Engineer: The binder, an antibody Fv, covers a helical surface where acidic side chains and arginines lie beside hydrophobic patches. The target is a tetratricopeptide repeat group 5 domain-containing protein from Alphaproteobacteria.

Target sequence: MRHDPALIVRGQLLGQIEALQAASTTLSRGALCEQLDDIRGFARRYGFDAVEGLASLLESVVAFNGHRQVALTYLSLMREAAEGDPASRESARVYLAAAALRGCR

Starting design: VH: EVQLVQSGAEVKKPGASVKVSCKASGYLSTNSFMHWVRQAPGQGLEWIGGIYLFDGSTIYRRKFQGRVTMTADTSTSTVYMELSSLRSEDTAVYYCARIRSDSFAYWGQGTLVTVSS VL: DVQVTQSPSSLSASVGDRVTITCRSSQSLRRLYDDNLLSWYLHKPGKAPQLLIYEASKRASGVPDRFSGSGSGTDFTLTISSLQPEDFATYYCMQSLREPYTFGQGTKVEIK

Modelled complex:
């Protein structure tokens, strides 16, 4: 009956990322940034460091140039990071480096 | 766009409790992290604590631990702060605030709480 | 707890002057990359505080471009490039890297 609290938190985070993936092509730049900030705050609170970093970086990228393909790339990385170890600081650096190598600015 | 409307001014005696409300004009998502900040006369801003609506978890500044309780009613988009065992130094304007980008982007209008004999 | 300290505690300036307020943190406020979790607020009596700058250098929506923030790590600066009469207020920095969130003691800016 009761769910594992960590599983509930991860499930909520994944749901938010997936909803944003589905809506990212139709959302305004401002709305995309608002939802990214929601994800970032949630990730920070529950210790999903890689997701927090990726959301913060994508929010900055959207503010400057707003490419839809870049958003989809970052959201894909965020979903992958949310499924992994939430507290790994080294994992966060790997994901941020991966975003830079894929030409996401 | 989010408007935060707080309950009216309160006058209380030492030892009493006060409960201040903060109603959001729109929907409060489960991602909402609502905070309370106060300013006593002649003093700076002081963070009291916050409540995260996803799981109802709270964090309080140590000096308020044991005297403050924050709650939320998501059906009315309202959060509450209750401060007990009031002292004259608790006289202050109490603000609710909503965090965005780790900063207080939205503030309620403030609620003056006066504690006097 | 992370302490933040502002300097000066007060200052007087004329309309048109460049005003600089500093904020020092007892710990680095730098997060995973170059985001520094330091914000600046303007507060006038009888009004709610107003966010001016977030993440050390980003201007909040609707804030005039005469306001700018700079710095990283432990040392931060708010600059008003050309002081206007409406800028008379008390200014606060706040760190939000670690709970409890802490404000500087405030800097009162008075216009001559």
């Amino acid at each position: 009956m009761r769910h594992d609290p960590a599983l509930i938190v991860r499930g909520q985070l994944l749901g938010q990322i997936e909803a944003l993936q589905a809506a990212s092509t139709t959302l305004s730049r401002g709305a995309l940034c608002e939802q990214l900030d929601d994800i970032r705050g949630f990730a920070r609170r529950y210790g999903f460091d890689a997701v927090e970093g990726l959301a913060s970086l994508l929010e900055s990228v959207v503010a400057f140039n707003g490419h839809r393909q870049v958003a989809l790339t970052y959201l894909s990385l965020m979903r992958e990071a949310a499924e992994g170890d939430p507290a790994s600081r080294e994992s966060a650096r790997v994901y941020l480096a991966a975003a830079a190598l894929r030409g996401c600015r | 766009e989010v408007q935060l409307v707080q309950s009216g001014a309160e006058v209380k005696k030492p030892g009493a409790s006060v409960k201040v409300s903060c109603k959001a004009s729109g929907y409060l998502s489960t991602n909402s992290f609502m905070h309370w900040v106060r300013q006593a006369p002649g003093q700076g801003l002081e963070w009291i604590g916050g409540i995260y609506l996803f799981d109802g978890s709270t964090i309080y500044r140590r000096k308020f631990q044991g005297r403050v309780t924050m709650t939320a009613d998501t059906s009315t988009s309202t959060v509450y702060m209750e401060l007990s065992s009031l002292r004259s130094e608790d006289t202050a304007v109490y603000y609710c605030a909503r965090i965005r980008s780790d900063s207080f982007a939205y503030w309620g209008q403030g609620t003056l709480v006066t504690v006097s004999s | 707890d992370v302490q933040v300290t502002q300097s000066p505690s007060s200052l007087s300036a004329s309309v048109g002057d460049r005003v600089t307020i500093t904020c020092r943190s007892s710990q680095s406020l730098r997060r995973l990359y170059d985001d520094n979790l330091l914000s600046w607020y303007l507060h006038k009596p009888g009004k709610a505080p107003q966010l001016l700058i977030y993440e050390a250098s980003k201007r909040a929506s609707g804030v005039p471009d005469r306001f700018s923030g700079s710095g990283s790590g432990t040392d931060f600066t708010l600059t008003i490039s050309s002081l206007q009469p409406e800028d008379f207020a008390t200014y606060y920095c706040m760190q939000s890297l670690r709970e409890p969130y802490t404000f500087g003691q405030g800097t009162k800016v008075e216009i001559k």

Analyst: The structures are modelled, so every effect on binding is a prediction and not a measurement. H: and L: mark the binder's heavy and light chains, target residues have no prefix, and numbering is sequential along each chain. Each mutant is built on the best design so far and compared with it.

Engineer: What happens with H:Tyr106→Phe in CDR-H3 and L:Arg31→Glu in CDR-L1?

Analyst: Predicted binding is sharply reduced, so the starting design stays. H:Tyr106 only grazes Glu34, while L:Arg31, though close to Arg44, forms salt bridges with Asp49 and Glu52. A glutamate would plausibly repel those acids, but the mutant cannot be placed reliably on the target, and either substitution could contribute.

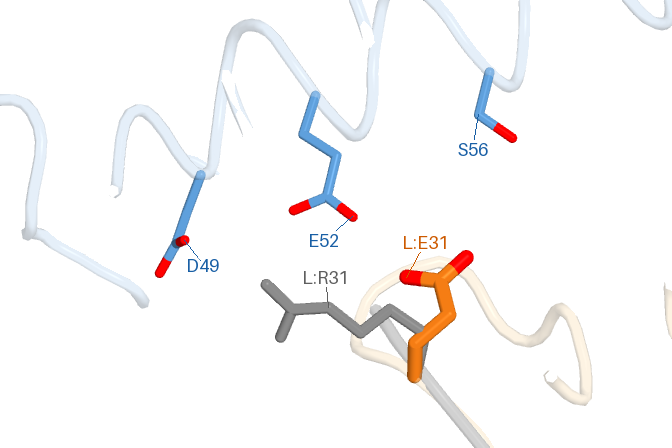
L:Arg31→Glu is overlaid on the starting pose near Asp49, Glu52 and Ser56, with the old side chain gray, the new one orange and target residues blue. Throughout, dashed lines are the polar contacts of just the one model drawn; the text follows the consensus of the predictions, so the two can differ.

Engineer: And H:Ser101→His, in CDR-H3?

Analyst: It comes out ahead in the prediction and is kept. Histidine preserves serine's hydrogen bonds to Asp37, including the backbone one, and also packs against that residue, so the benefit may come from fuller contact. Elsewhere, H:Arg100 gains a hydrogen bond to the Glu34 backbone, and L:Tyr33 gains one to Glu52.

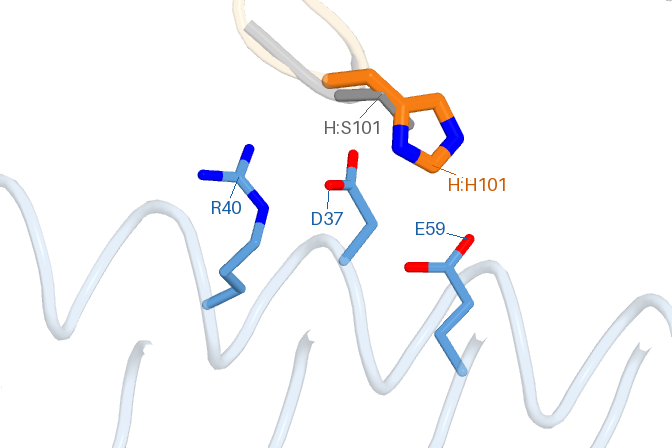
H:Ser101→His is shown with Asp37, Arg40 and Glu59.

Engineer: How about H:Asp102→Phe in CDR-H3 with L:Leu97→His in CDR-L3?

Analyst: The modelled interaction gets stronger, and both are carried forward. The aspartate's salt bridges with Arg40 and Arg44 give way to a ring lying against Arg40, Gly41 and Arg44, while L:Glu55 now pairs with Arg40. Arginine's flat head and aliphatic stem can suit an aromatic neighbour. L:His97 keeps the backbone hydrogen bond to Arg44, and its share of the gain is unknown.

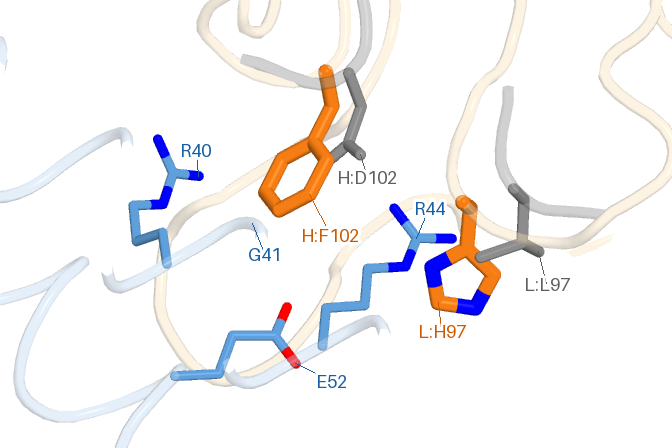
H:Asp102→Phe and L:Leu97→His appear with Arg40, Gly41, Arg44 and Glu52.

Engineer: What do H:Ser32→Lys and H:Phe33→Glu do in CDR-H1?

Analyst: Together they are predicted to be neutral, and neither is kept. The lysine reaches Asp38, where serine has no lasting contact, and L:Glu99 gains a salt bridge with Arg45. However, phenylalanine's packing against Arg45 is lost, and its replacement merely brushes Gly41. The gains and losses may cancel.

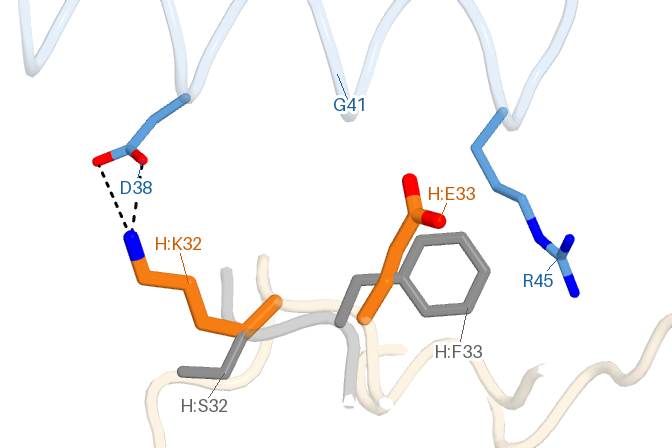
H:Ser32→Lys and H:Phe33→Glu are drawn with Asp38, Gly41 and Arg45.

Engineer: And H:Leu28→Ile, in the same loop?

Analyst: Predicted binding is essentially unchanged, so leucine stays. Neither side chain contacts the target consistently, which probably explains the indifference.

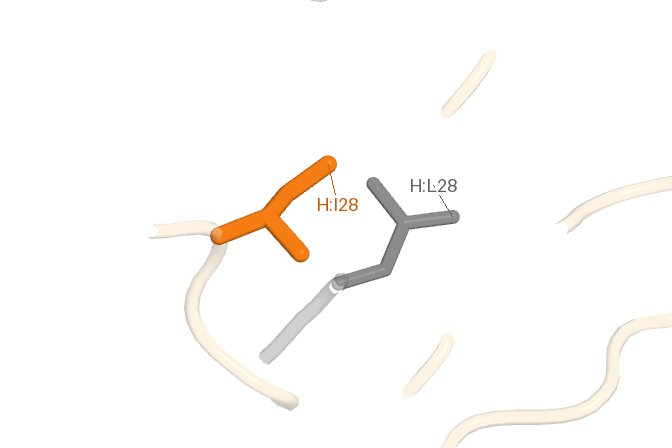
H:Leu28→Ile is shown with no target residue close enough to draw.

Engineer: What about L:Leu32→Tyr in CDR-L1 and L:Ser96→Tyr in CDR-L3?

Analyst: This mutant underperforms badly in silico and is dropped. Beforehand, L:Leu32 rests against Asp49 and Glu52, and L:Ser96 makes a backbone hydrogen bond to Arg44. The bulky rings may not fit, but with no dependable model of the bound mutant, that is a guess.

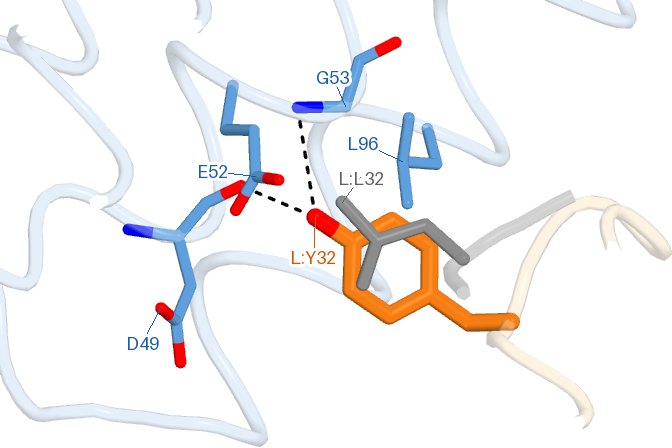
L:Leu32→Tyr appears with Asp49, Glu52, Gly53 and Leu96.

Engineer: How does H:Ser57→Phe in CDR-H2 fare with H:Phe102→Tyr in CDR-H3?

Analyst: The pair comes out behind in the prediction and is set aside. H:Phe57 packs against Arg45 but gives up serine's hydrogen bond to it. H:Tyr102 gains a hydrogen bond to Glu52 and loses the packing against Gly41. Either loss could matter, and the new bonds, including one from H:Ser29 to Asp38, apparently do not compensate.

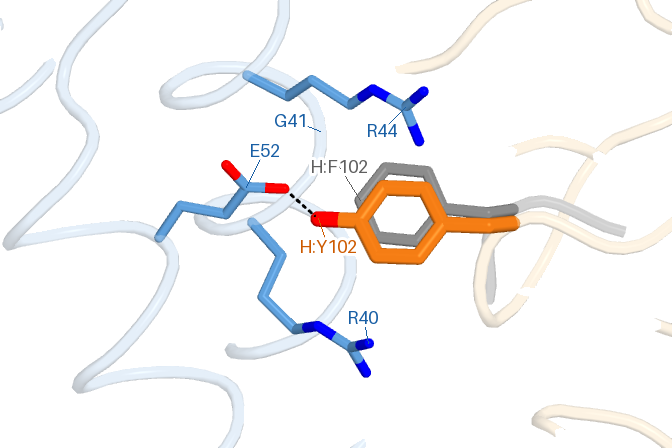
H:Phe102→Tyr is shown with Arg40, Gly41, Arg44 and Glu52.

Engineer: And H:Ile59→Pro in CDR-H2 with L:Arg31→His in CDR-L1?

Analyst: The modelled interaction stays about level, and neither is adopted. Proline skims Arg45, where isoleucine has no stable contact. Histidine turns the salt bridge with Glu52 into a hydrogen bond but removes a positive charge beside Arg44, perhaps an even trade.

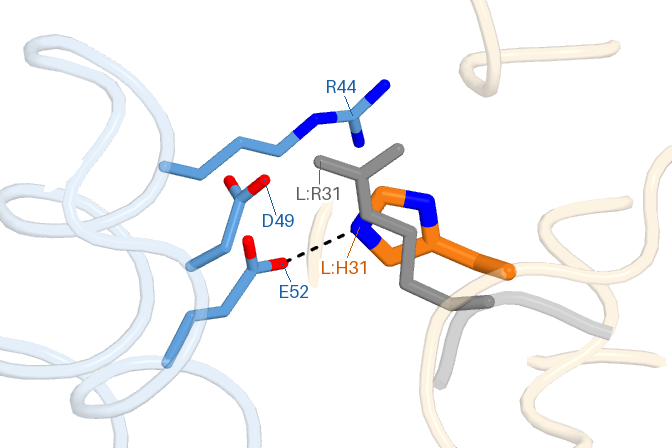
L:Arg31→His is drawn with Arg44, Asp49 and Glu52.

Engineer: What follows from H:Asp55→Trp in CDR-H2 and H:Arg100→Lys in CDR-H3?

Analyst: Predicted binding is reduced, so both are discarded. Arginine forms salt bridges with Glu34, Asp37 and Asp38, whereas lysine, with its smaller charged head, bridges only to Glu34. Tryptophan exchanges a hydrogen bond to Tyr46 for packing across Ile8, Val9, Gln12, Phe42 and Tyr46, but H:Tyr52 and H:Phe54 lose some packing of their own. Poorer charge pairing or crowding could be responsible.

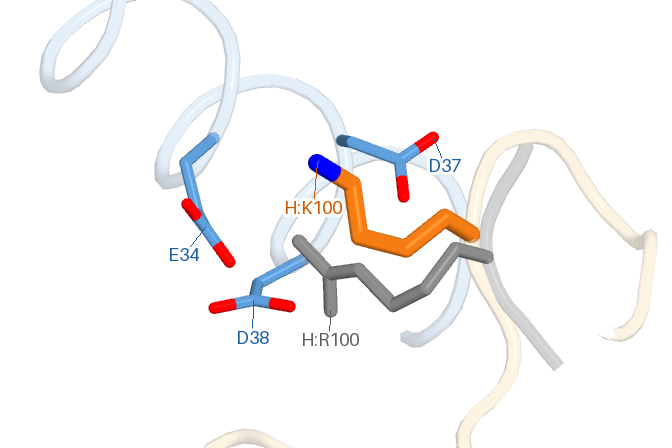
H:Arg100→Lys appears with Glu34, Asp37 and Asp38.

Engineer: And H:Asp55→Ser, paired with L:Leu37→Ile in CDR-L1?

Analyst: The modelled interaction gets weaker, and the pair is not kept. Serine still hydrogen-bonds to Tyr46, and isoleucine, like leucine, has only glancing contact around Arg44. The contacts do not explain this result.

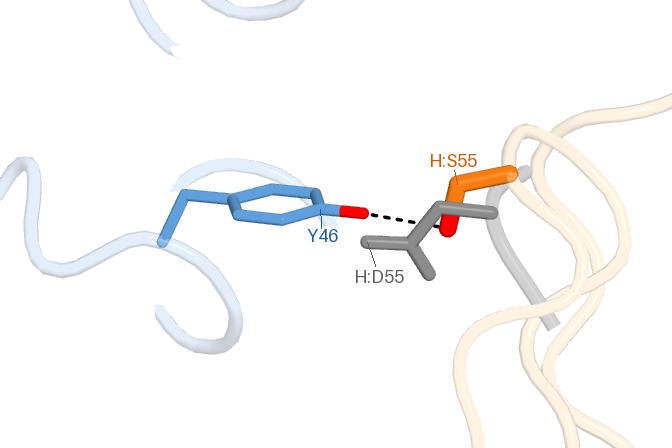
H:Asp55→Ser is shown with Tyr46.

Engineer: What does L:Ser96→Lys in CDR-L3 do by itself?

Analyst: It is predicted to be strongly deleterious, so serine stays. The backbone hydrogen bond to Arg44 survives, but H:His101 loses some contact with Asp37, and L:Arg31 stops packing against Arg44. A long, positive side chain may unsettle its surroundings. A need for something small here would also fit the earlier mutant with tyrosine.

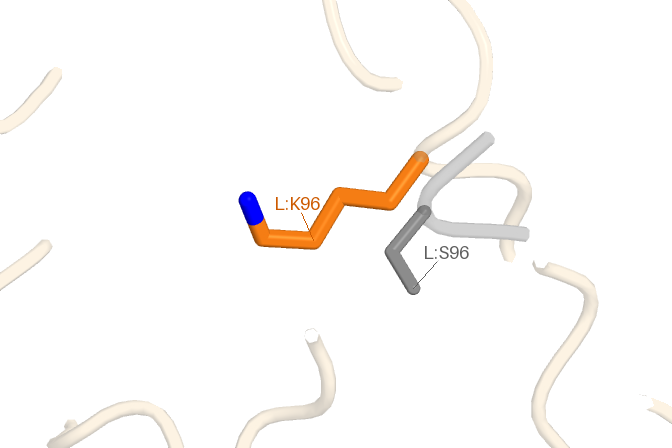
L:Ser96→Lys is shown with no target residue within drawing range.

Engineer: How about H:Asn31→Gly in CDR-H1 and L:His97→Arg in CDR-L3?

Analyst: They fall far behind in the prediction and are dropped. Glycine forfeits asparagine's hydrogen bond to Gln16 and its packing against Asp38. Arginine retains the backbone bond to Arg44 but adds positive charge near it, and L:Arg31 again loses its packing there. Both substitutions are plausible causes.

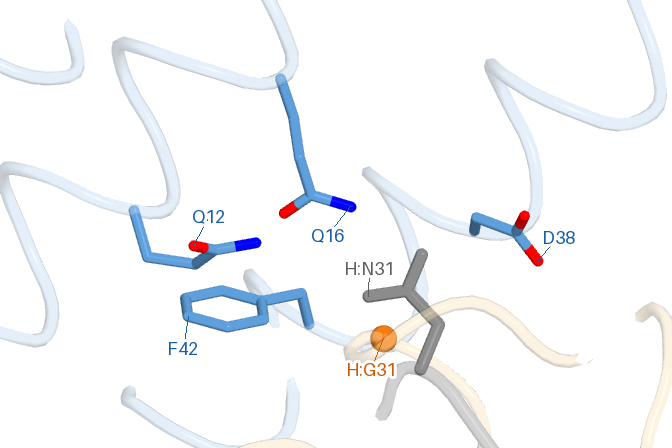
H:Asn31→Gly is drawn with Gln12, Gln16, Asp38 and Phe42.

Engineer: And H:Tyr52→Ser in CDR-H2 with L:Asp35→Ile in CDR-L1?

Analyst: Predicted binding is greatly improved, making this the best design so far. Tyrosine's packing against Phe42, Arg45 and Tyr46 is replaced by a serine hydrogen bond to Tyr46. H:Asn31 leaves Asp38, bonds to Gln12 and packs against Gln16 and Phe42, so removing the ring may let the heavy-chain loops settle more closely. Isoleucine surrenders a salt bridge with Arg40 and only grazes it and Ser56, while H:His101 loses some contact with Asp37. Neither substitution can take the credit alone.

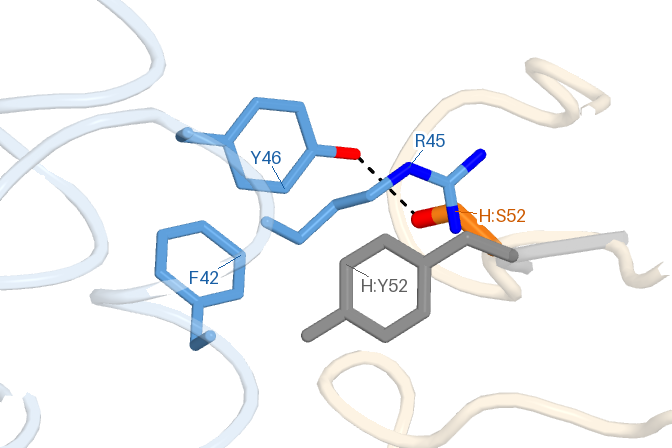
H:Tyr52→Ser appears with Phe42, Arg45 and Tyr46.

Engineer: What happens with H:Asp55→Tyr in CDR-H2 and L:Arg98→Glu in CDR-L3?

Analyst: The modelled interaction gets much weaker, and both are rejected. Aspartate bonds to and packs against Tyr46, whereas tyrosine just brushes Ile8. The glutamate loses arginine's faint contact with Arg44. Although L:Tyr101 gains a hydrogen bond to Arg44, H:Phe54 loses its packing with Tyr46, H:Ser57 its bond to Arg45, and L:Glu99 its salt bridge with Arg44, suggesting a wider disturbance.

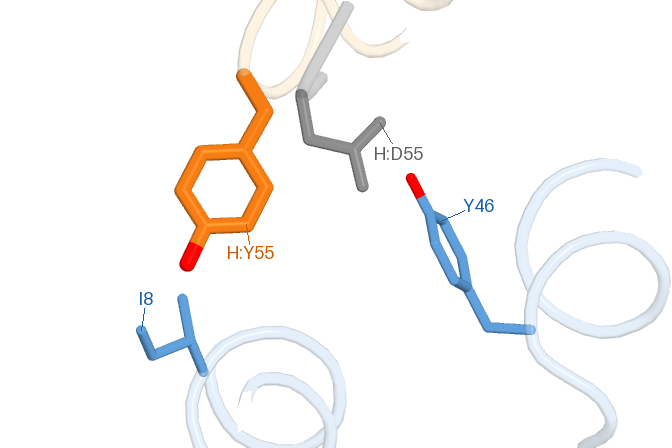
H:Asp55→Tyr is shown with Ile8 and Tyr46.

Engineer: And L:Leu32→Ile, in CDR-L1?

Analyst: It is predicted to be neutral, so leucine remains. In this design leucine lies against Ala92, Arg93 and Leu96. Isoleucine keeps only Leu96, while L:Ile35 gains packing against Ser56, which may offset the loss.

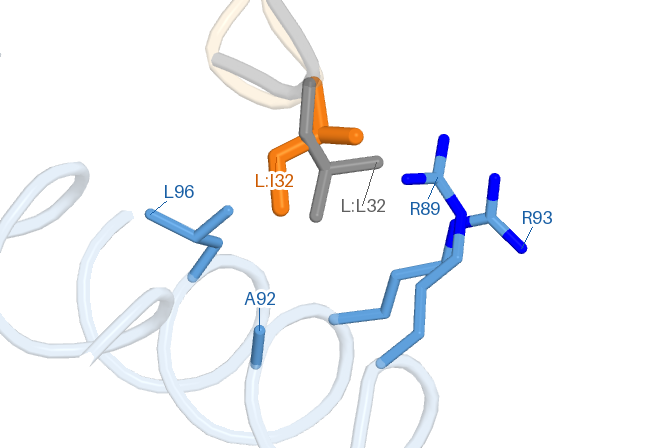
L:Leu32→Ile is drawn with Arg89, Ala92, Arg93 and Leu96.

Engineer: What about H:His101→Glu in CDR-H3 with L:Leu32→Trp?

Analyst: The mutant underperforms in silico and is not kept. Glutamate holds the backbone bond to Asp37 but loses histidine's hydrogen bond to Glu59 and puts negative charge beside both acids. Tryptophan spreads over a broader patch and bonds to Glu52, but L:Tyr33 loses its contacts with Glu52 and Gly53. Repulsion and competition between neighbours are both possible explanations.

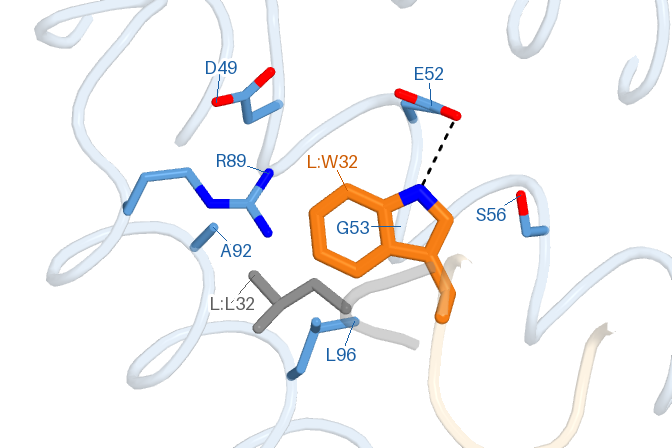
L:Leu32→Trp appears with Asp49, Glu52, Gly53, Ser56, Arg89, Ala92 and Leu96.

Engineer: Which design is best overall?

Analyst: The one carrying H:Tyr52→Ser, H:Ser101→His, H:Asp102→Phe, L:Asp35→Ile and L:Leu97→His. It far outperforms the start in silico, and its interface is modelled with confidence.

Final design: VH: EVQLVQSGAEVKKPGASVKVSCKASGYLSTNSFMHWVRQAPGQGLEWIGGISLFDGSTIYRRKFQGRVTMTADTSTSTVYMELSSLRSEDTAVYYCARIRHFSFAYWGQGTLVTVSS VL: DVQVTQSPSSLSASVGDRVTITCRSSQSLRRLYDINLLSWYLHKPGKAPQLLIYEASKRASGVPDRFSGSGSGTDFTLTISSLQPEDFATYYCMQSHREPYTFGQGTKVEIK

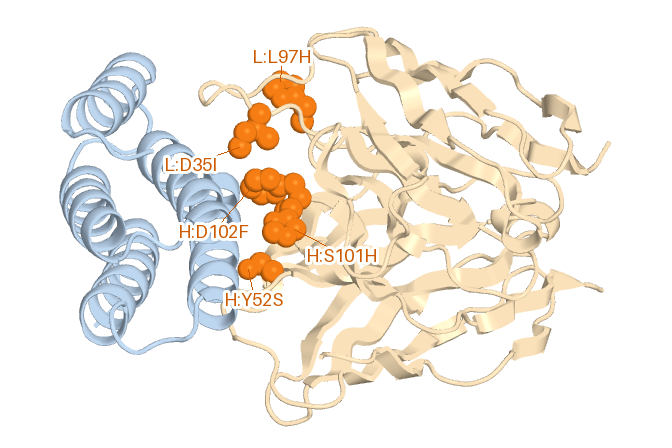
The whole final complex is shown with the target pale blue, the binder pale orange and side chains that differ from the start as orange spheres.

Engineer: So what does this target want from a binder?

Analyst: At the acidic patch, the predictions favor arginine at H:100 to pair with Asp37 and Asp38, and histidine at H:101 to bond with Asp37 and Glu59. Around Arg40 and Arg44, they favor a design with a phenylalanine ring at H:102, backbone bonds from L:Ser96 and L:His97, and counter-charges from L:Glu55 and L:Glu99.

Around Phe42 and Tyr46, the favored arrangement combines aromatic packing from H:Phe33 and H:Phe54 with compact hydrogen-bonding residues: H:Asn31, H:Ser52, H:Asp55 and H:Ser57. In CDR-L1, L:Arg31 and L:Tyr33 engage Glu52, and either leucine or isoleucine at L:32 covers Leu96.

The clearest thing to avoid is lysine at L:96, and probably bulk there in general. Less certainly, because these substitutions come in pairs, the predictions disfavor acids at L:31 or H:101, lysine at H:100, glycine at H:31 and replacements for H:Asp55. A larger side chain that gains contacts at its neighbours' expense also deserves caution.